Biochemist: A phenylalanine on a loop is the lone aromatic residue in this site on a bacterial MOSC domain-containing protein. Our binder is a nanobody, numbered sequentially rather than by an antibody scheme.

The target sequence is: MRPSIAELISQFPHEGQVDWIGVRPERKATLLEPTSVQARFIGLEGDHRSTAGKRAVTLIQTEHLDLIRRFVRSDDITFADLRRNIAVSGVNLLALRRQMIVIGGAVLRISGPCAPCSRMETIMGQGGYNAMRGHGGVTAEVVTEGLISIGDSVRHQLDD

The starting nanobody is: QVQLVESGGGLVQAGGSLRLSCAASGNLSGILSMGWYRQTPGSQRELVATINLLPGRGAGNTNYVDSVKGRFTISGDNAKNTVYLQMSSLKPEDTAVYYCNLVELLGPSYGYSSYWGQGTQVTVSS

Predicted structure:
């Protein structure tokens, strides 16, 4: 019996892990890097972004920092520079588009790709925007509030 | 339509206990989670506790806000589509309207629906 496409897109080989959390209390404030954060319907507690919906939280794959560094040939780029809330390793976030993840105590629904801000050209130099485009992670909606901590597992909600 | 019926709120002295109940009725595709949130006037609705009711990995997992850990216990009866919140060692700062929440899964890749009860007042006198 062949698996359907729907079955295939629900299969993941391993759980992911939360590696990094960043919140910015005000648009121009210094980024904070807490070890845990409460995910609220309006976004991460302590973050200046405070609007429920499809862009409440942003996530990026940890592995994509290495790709971006290679494209811009700079080891100085950090997660703080990329302006995303949460770095996650070990799971393909784009494959989770429109699906739910359990991340720590929270449930998020991945909305879609998160386009980089034009500010990436200033931060990473000429071509920085395109170096991140396609590797800039995803936006997500908070379905169930909960605490998210560094080291927490990340899994597809329907992965039994 | 899914309806949530809450019960168990009221007035209690500090140090006392209350048990909230919330039962879901109607046709449901499947319940991902149920939970309790609370709100005071002028504040955002805040998480109190959730429980994962979806069968499989993670079934029965609970999550609490720090301010209630060790005092409140959430439990679920999946066969009855019901969630309970046992509240003990109540403090005046627990005074709020408590709302039941249910998250229904509509199937893979179709998203979810979120339902809320009407709220039940809990008042803790000092």

How do they meet?

Structural biologist: Every structure and outcome we discuss is computed, and none is measured. The nanobody's framework residues Y37 and W116 rest against that phenylalanine, target F41. In CDR3, Y112 lies across target M100, R109, E141 and V143 and hydrogen-bonds to E141. S33 in CDR1 hydrogen-bonds to target T144, and R57 in CDR2 forms a salt bridge with target E15. Each mutant is compared with the template, the best design so far.

Biochemist: What does N52->I + L105->I do, in CDR2 and CDR3?

Structural biologist: Predicted affinity is about unchanged, so the template stays. Binder I52 gains nonpolar contact with target V102 and V107, while binder position 105 trades target M100 for D159. Framework N63 also loses its hydrogen bond to the backbone of target G105. Gains and losses may cancel.

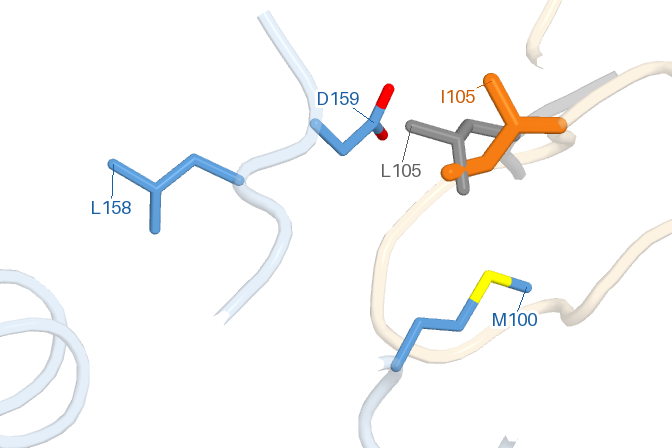
L105->I beside target M100, L158 and D159, with the old side chain gray, the new one orange and target residues blue. In every panel, a dashed line is a polar contact in that particular model; some don't hold up in repeat predictions, and the text doesn't count them.

Biochemist: And S33->T + G111->Q, in CDR1 and CDR3?

Structural biologist: Predicted affinity decreases sharply. In the template, S33 bonds to target T144 and G111 grazes target M100 and R109. The mutant cannot be placed reliably, so neither replacement can be singled out.

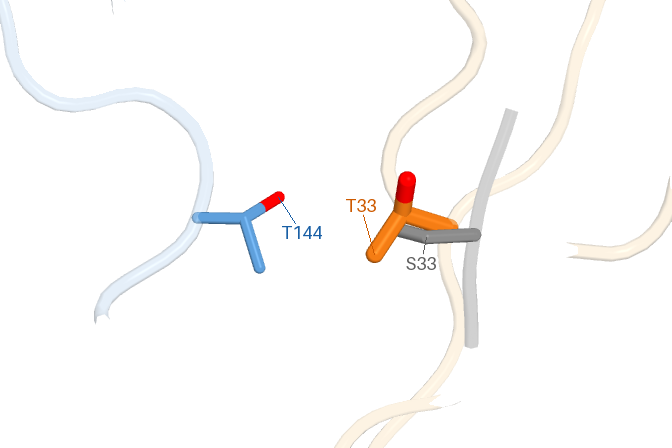
S33->T near target T144, with the mutant laid onto the template's pose.

Biochemist: What about S113->K alone, in CDR3?

Structural biologist: It increases predicted affinity and becomes part of the template. Neither serine nor lysine keeps a consistent contact with the target, so the contacts leave this gain unexplained.

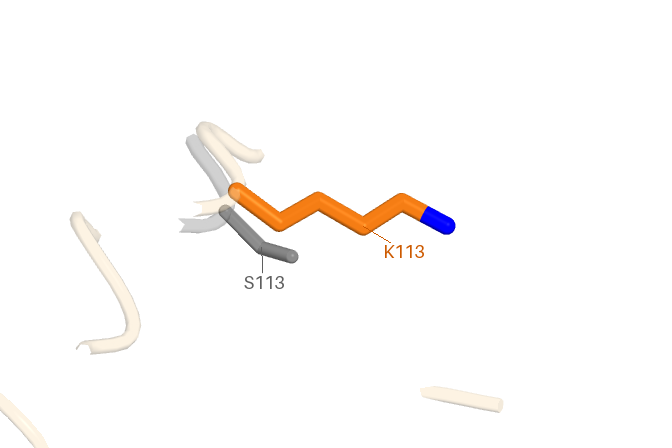
S113->K, with no target residue close enough to draw.

Biochemist: How does R57->K + S109->Q fare, in CDR2 and CDR3?

Structural biologist: Predicted affinity holds roughly level, and neither is kept. Lysine preserves the positive charge, the salt bridge to target E15 and the contact with target R155. Binder S109 only brushes target R109, so glutamine probably gives up little by losing touch.

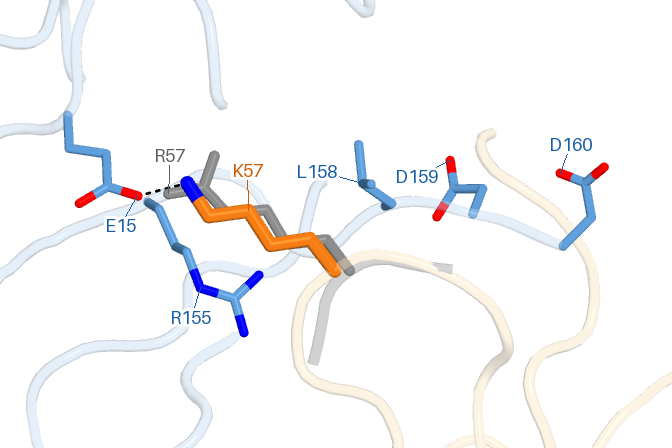
R57->K among target E15, R155, L158, D159 and D160.

Biochemist: What follows from S109->A + Y112->P, both in CDR3?

Structural biologist: A large decrease in predicted affinity, with no dependable binding arrangement. Proline has neither the broad aromatic face that covers target M100 and V143 nor a hydroxyl for target E141, and it constrains the backbone. Losing the tyrosine is the likelier cause, though the pair does not isolate it.

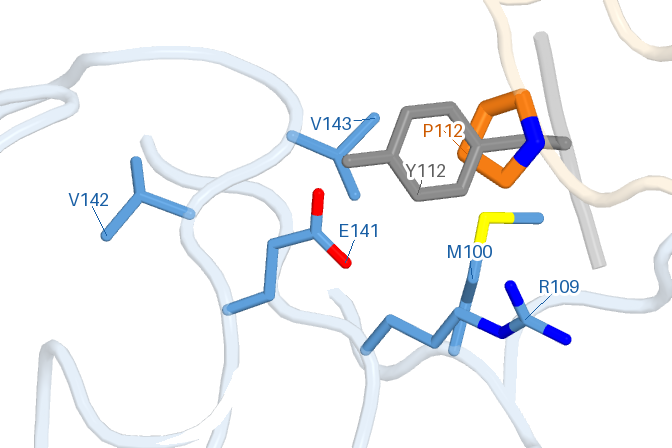
Y112->P with target M100, R109, E141, V142 and V143.

Biochemist: And V103->I + S109->R, in the same loop?

Structural biologist: Predicted affinity decreases steeply. Binder V103 sits against target V143, whereas the larger isoleucine only skims V143 and T144. The new arginine finds no lasting partner, and binder Y37 loses its hydrogen bond to the backbone of target E145. Extra bulk may disturb the fit, but either replacement could be responsible.

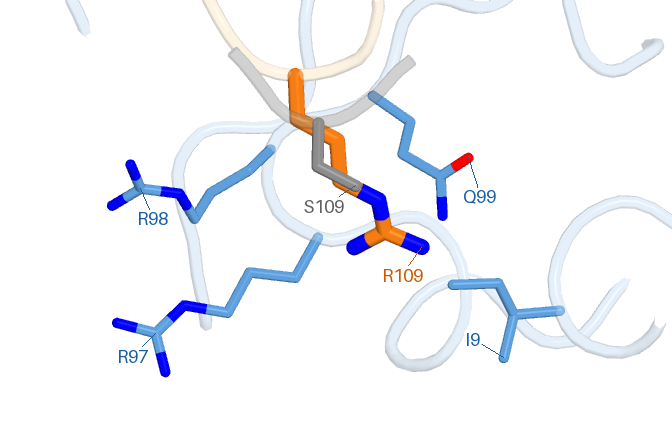
S109->R with target I9, R97, R98 and Q99.

Biochemist: Also in CDR3, what does L105->F + Y112->H give?

Structural biologist: Predicted affinity decreases greatly, and the mutant's placement is uncertain. Template L105 touches target M100 and L158, and Y112 shares M100. Phenylalanine might crowd this patch, or histidine might cover too little of it.

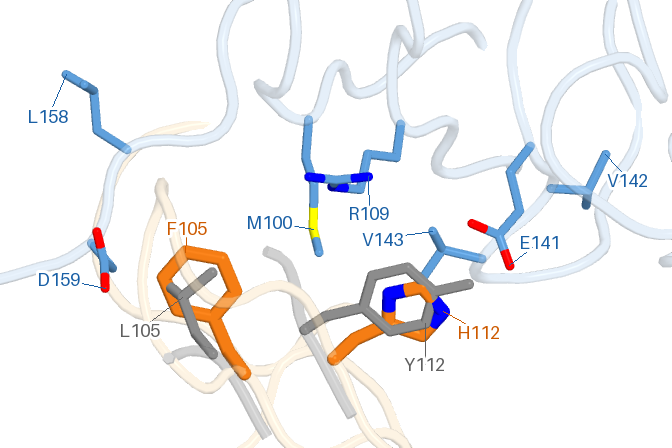
Y112->H and L105->F with target M100, R109, E141, V142, V143, L158 and D159.

Biochemist: What happens with G111->D by itself?

Structural biologist: Predicted affinity decreases. The aspartate forms a salt bridge with target R109, but binder Y37 loses its bond to the target E145 backbone. Perhaps CDR3 needs glycine's small size or flexibility here, which would also fit the mutant carrying G111->Q. A new charge pair need not repay the cost of accommodating it.

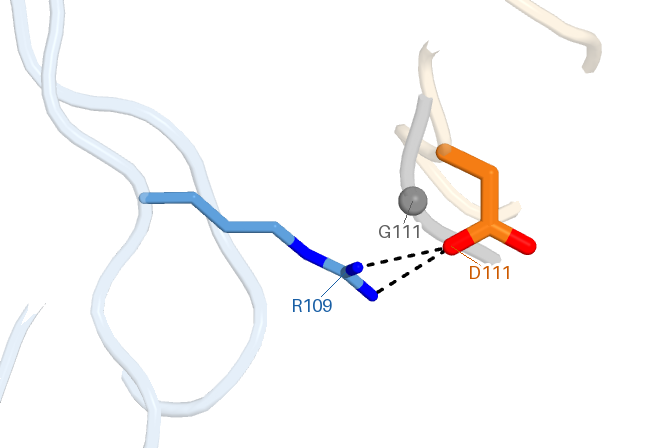
G111->D beside target R109.

Biochemist: And N52->S alone, in CDR2?

Structural biologist: There is a large decrease in predicted affinity, and no trustworthy model of the complex. Binder N52 makes only glancing contact with target Q157, which hardly explains the loss. Since isoleucine is tolerated in the earlier pair, serine may be too small to support the loop.

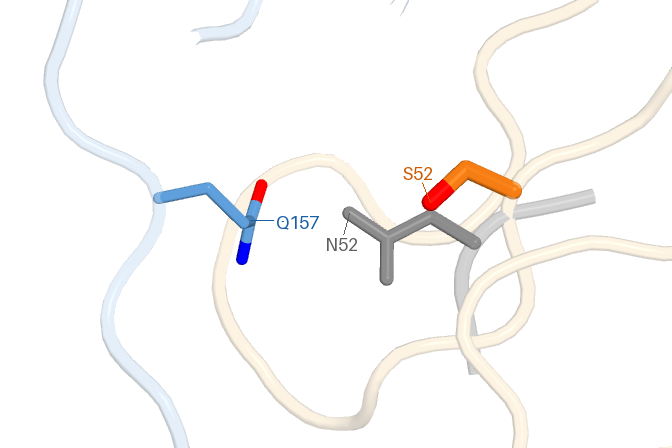
N52->S near target Q157.

Biochemist: What does R57->A do in that loop?

Structural biologist: It decreases predicted affinity. Alanine gives up the salt bridge to target E15 and the contact with target R155, although binder L32 picks up target V107. The arginine's interactions apparently outweigh any repulsion from the positive R155 nearby.

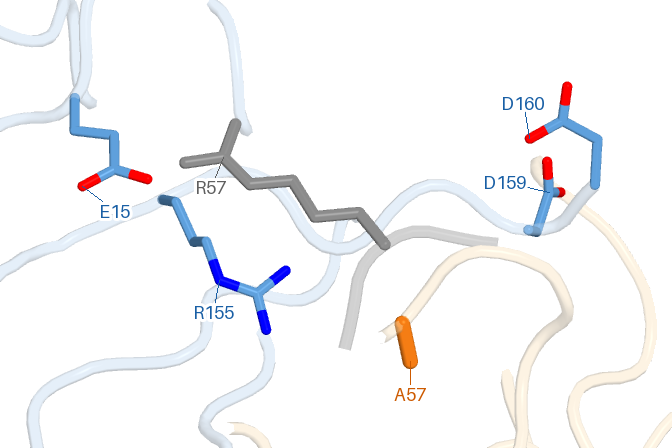
R57->A with target E15, R155, D159 and D160.

Biochemist: How about G30->N + S33->T, both in CDR1?

Structural biologist: Predicted affinity increases greatly, making this mutant the template. In the outgoing template, S33 has only slight contact with target T144. T33 both hydrogen-bonds to it and presses against it, plausibly because threonine keeps the hydroxyl and adds a methyl. Binder N52 also gains a hydrogen bond to target Q157. Binder N30 has no stable target contact but could shape the loop, so the credit belongs to the pair. The result also points to G111->Q as the likelier problem in the earlier threonine mutant.

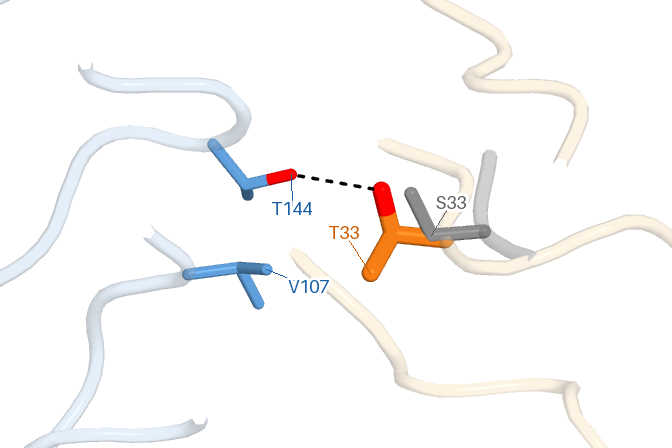
S33->T with target V107 and T144.

Biochemist: What comes of N52->H + L54->F, in CDR2?

Structural biologist: Predicted affinity increases, and both join the template. Histidine maintains the hydrogen bond to target Q157. Phenylalanine lies against target D159, whereas leucine touches Q157, and binder L32 gains contact with target V107. The two rings may fill this edge of the site better, though their separate contributions are unknown.

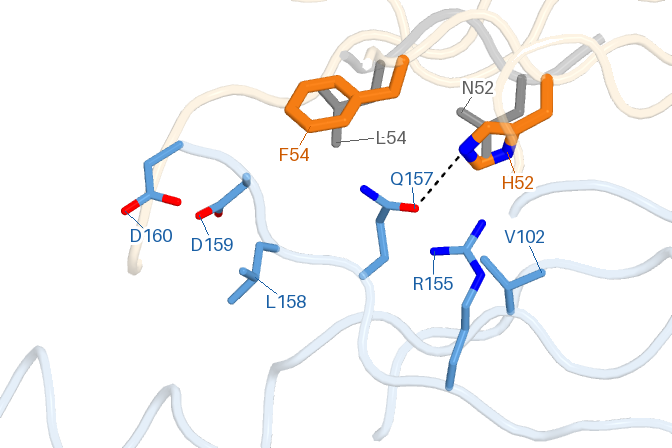
L54->F and N52->H with target V102, R155, Q157, L158, D159 and D160.

Biochemist: And H52->I + P108->G, in CDR2 and CDR3?

Structural biologist: That pair decreases predicted affinity. Isoleucine exchanges the hydrogen bond to target Q157 for contact with target V102, and glycine loses proline's contact with target D159. Binder Y110 gains a backbone hydrogen bond to target R109, but binder R57 lets go of target R155. Lost polar bonds or a looser CDR3 could account for it.

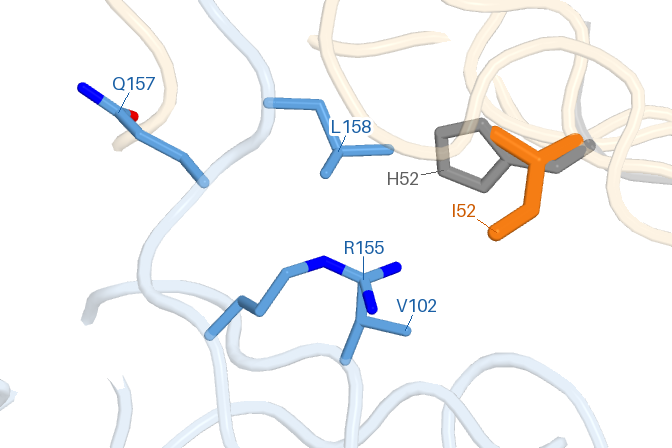
H52->I with target V102, R155, Q157 and L158.

Biochemist: What about L32->M + G107->S, in CDR1 and CDR3?

Structural biologist: The result is a decrease in predicted affinity. Methionine retains target V107 and Q157 and also reaches M100. However, serine loses glycine's faint contact with target D159, and binder L105 loses D159 too. The serine may shift CDR3, or the methionine may intrude on it.

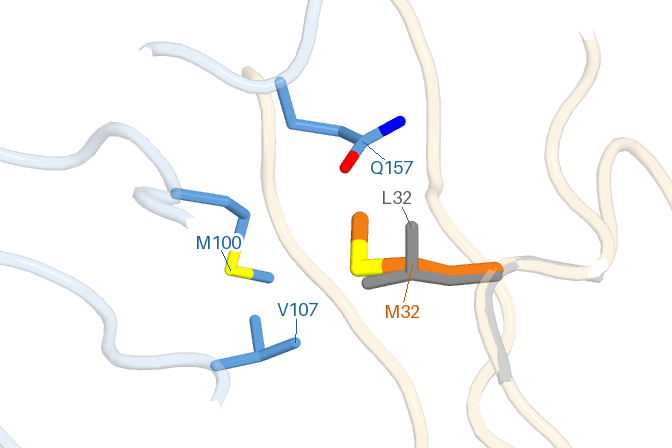
L32->M with target M100, V107 and Q157.

Biochemist: And R57->K on its own, in CDR2?

Structural biologist: Predicted affinity stays much the same, and the template keeps arginine. Lysine retains the salt bridge to target E15, along with the contact and backbone hydrogen bond to target R155. Set beside the alanine mutant, this suggests that either long, positive side chain serves.

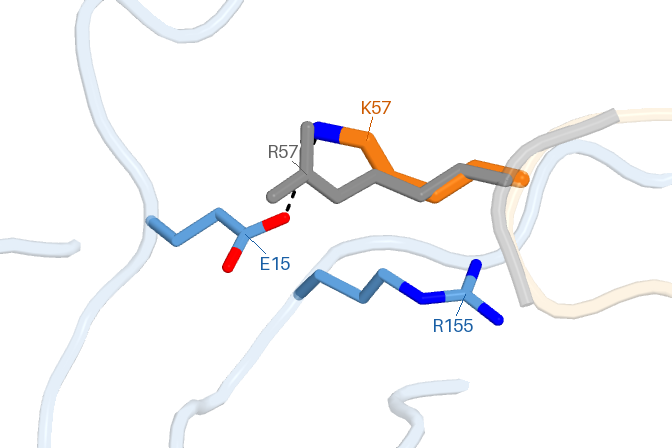
R57->K with target E15 and R155.

Biochemist: Which design comes out best overall?

Structural biologist: The one carrying G30->N + S33->T + N52->H + L54->F + S113->K. Its predicted affinity is far above the starting nanobody's, and its interface is modelled with confidence.

Its sequence is: QVQLVESGGGLVQAGGSLRLSCAASGNLSNILTMGWYRQTPGSQRELVATIHLFPGRGAGNTNYVDSVKGRFTISGDNAKNTVYLQMSSLKPEDTAVYYCNLVELLGPSYGYKSYWGQGTQVTVSS

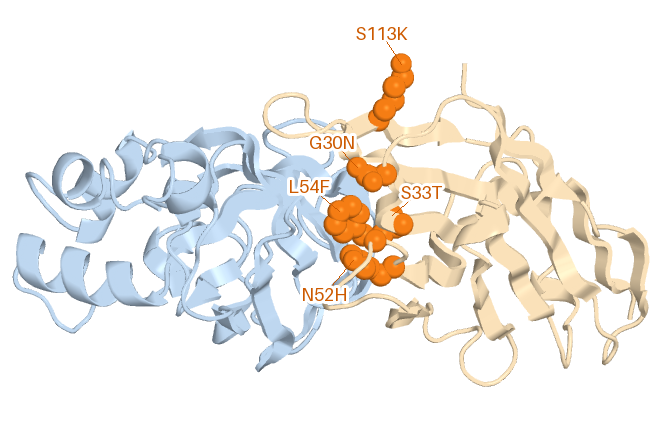
The whole final complex, with the target pale blue, the binder pale orange and side chains that differ from the start as orange spheres.

Biochemist: So what does this target want from a binder?

Structural biologist: The predictions favor a tyrosine at binder 112, spanning target M100 and V143 while bonding to E141, with the binder's aliphatic V103 and L105 on the same patch. Framework Y37 and W116 cover target F41, though no mutant tests them. In CDR1, the favored design has threonine at 33 against target T144, accompanied by N30, and leucine at 32. In CDR2, it has histidine at 52 bonding to target Q157, phenylalanine at 54 against target D159, and arginine at 57 facing target E15, where lysine does about as well. Lysine at binder 113 helps without an evident contact.

The predictions disfavor serine at binder 52, alanine at 57 and aspartate in place of G111. Paired replacements also argue, less directly, against removing the binder's Y112, enlarging V103, or disturbing G107 and P108. An added contact is worth judging by what happens to the rest of the interface.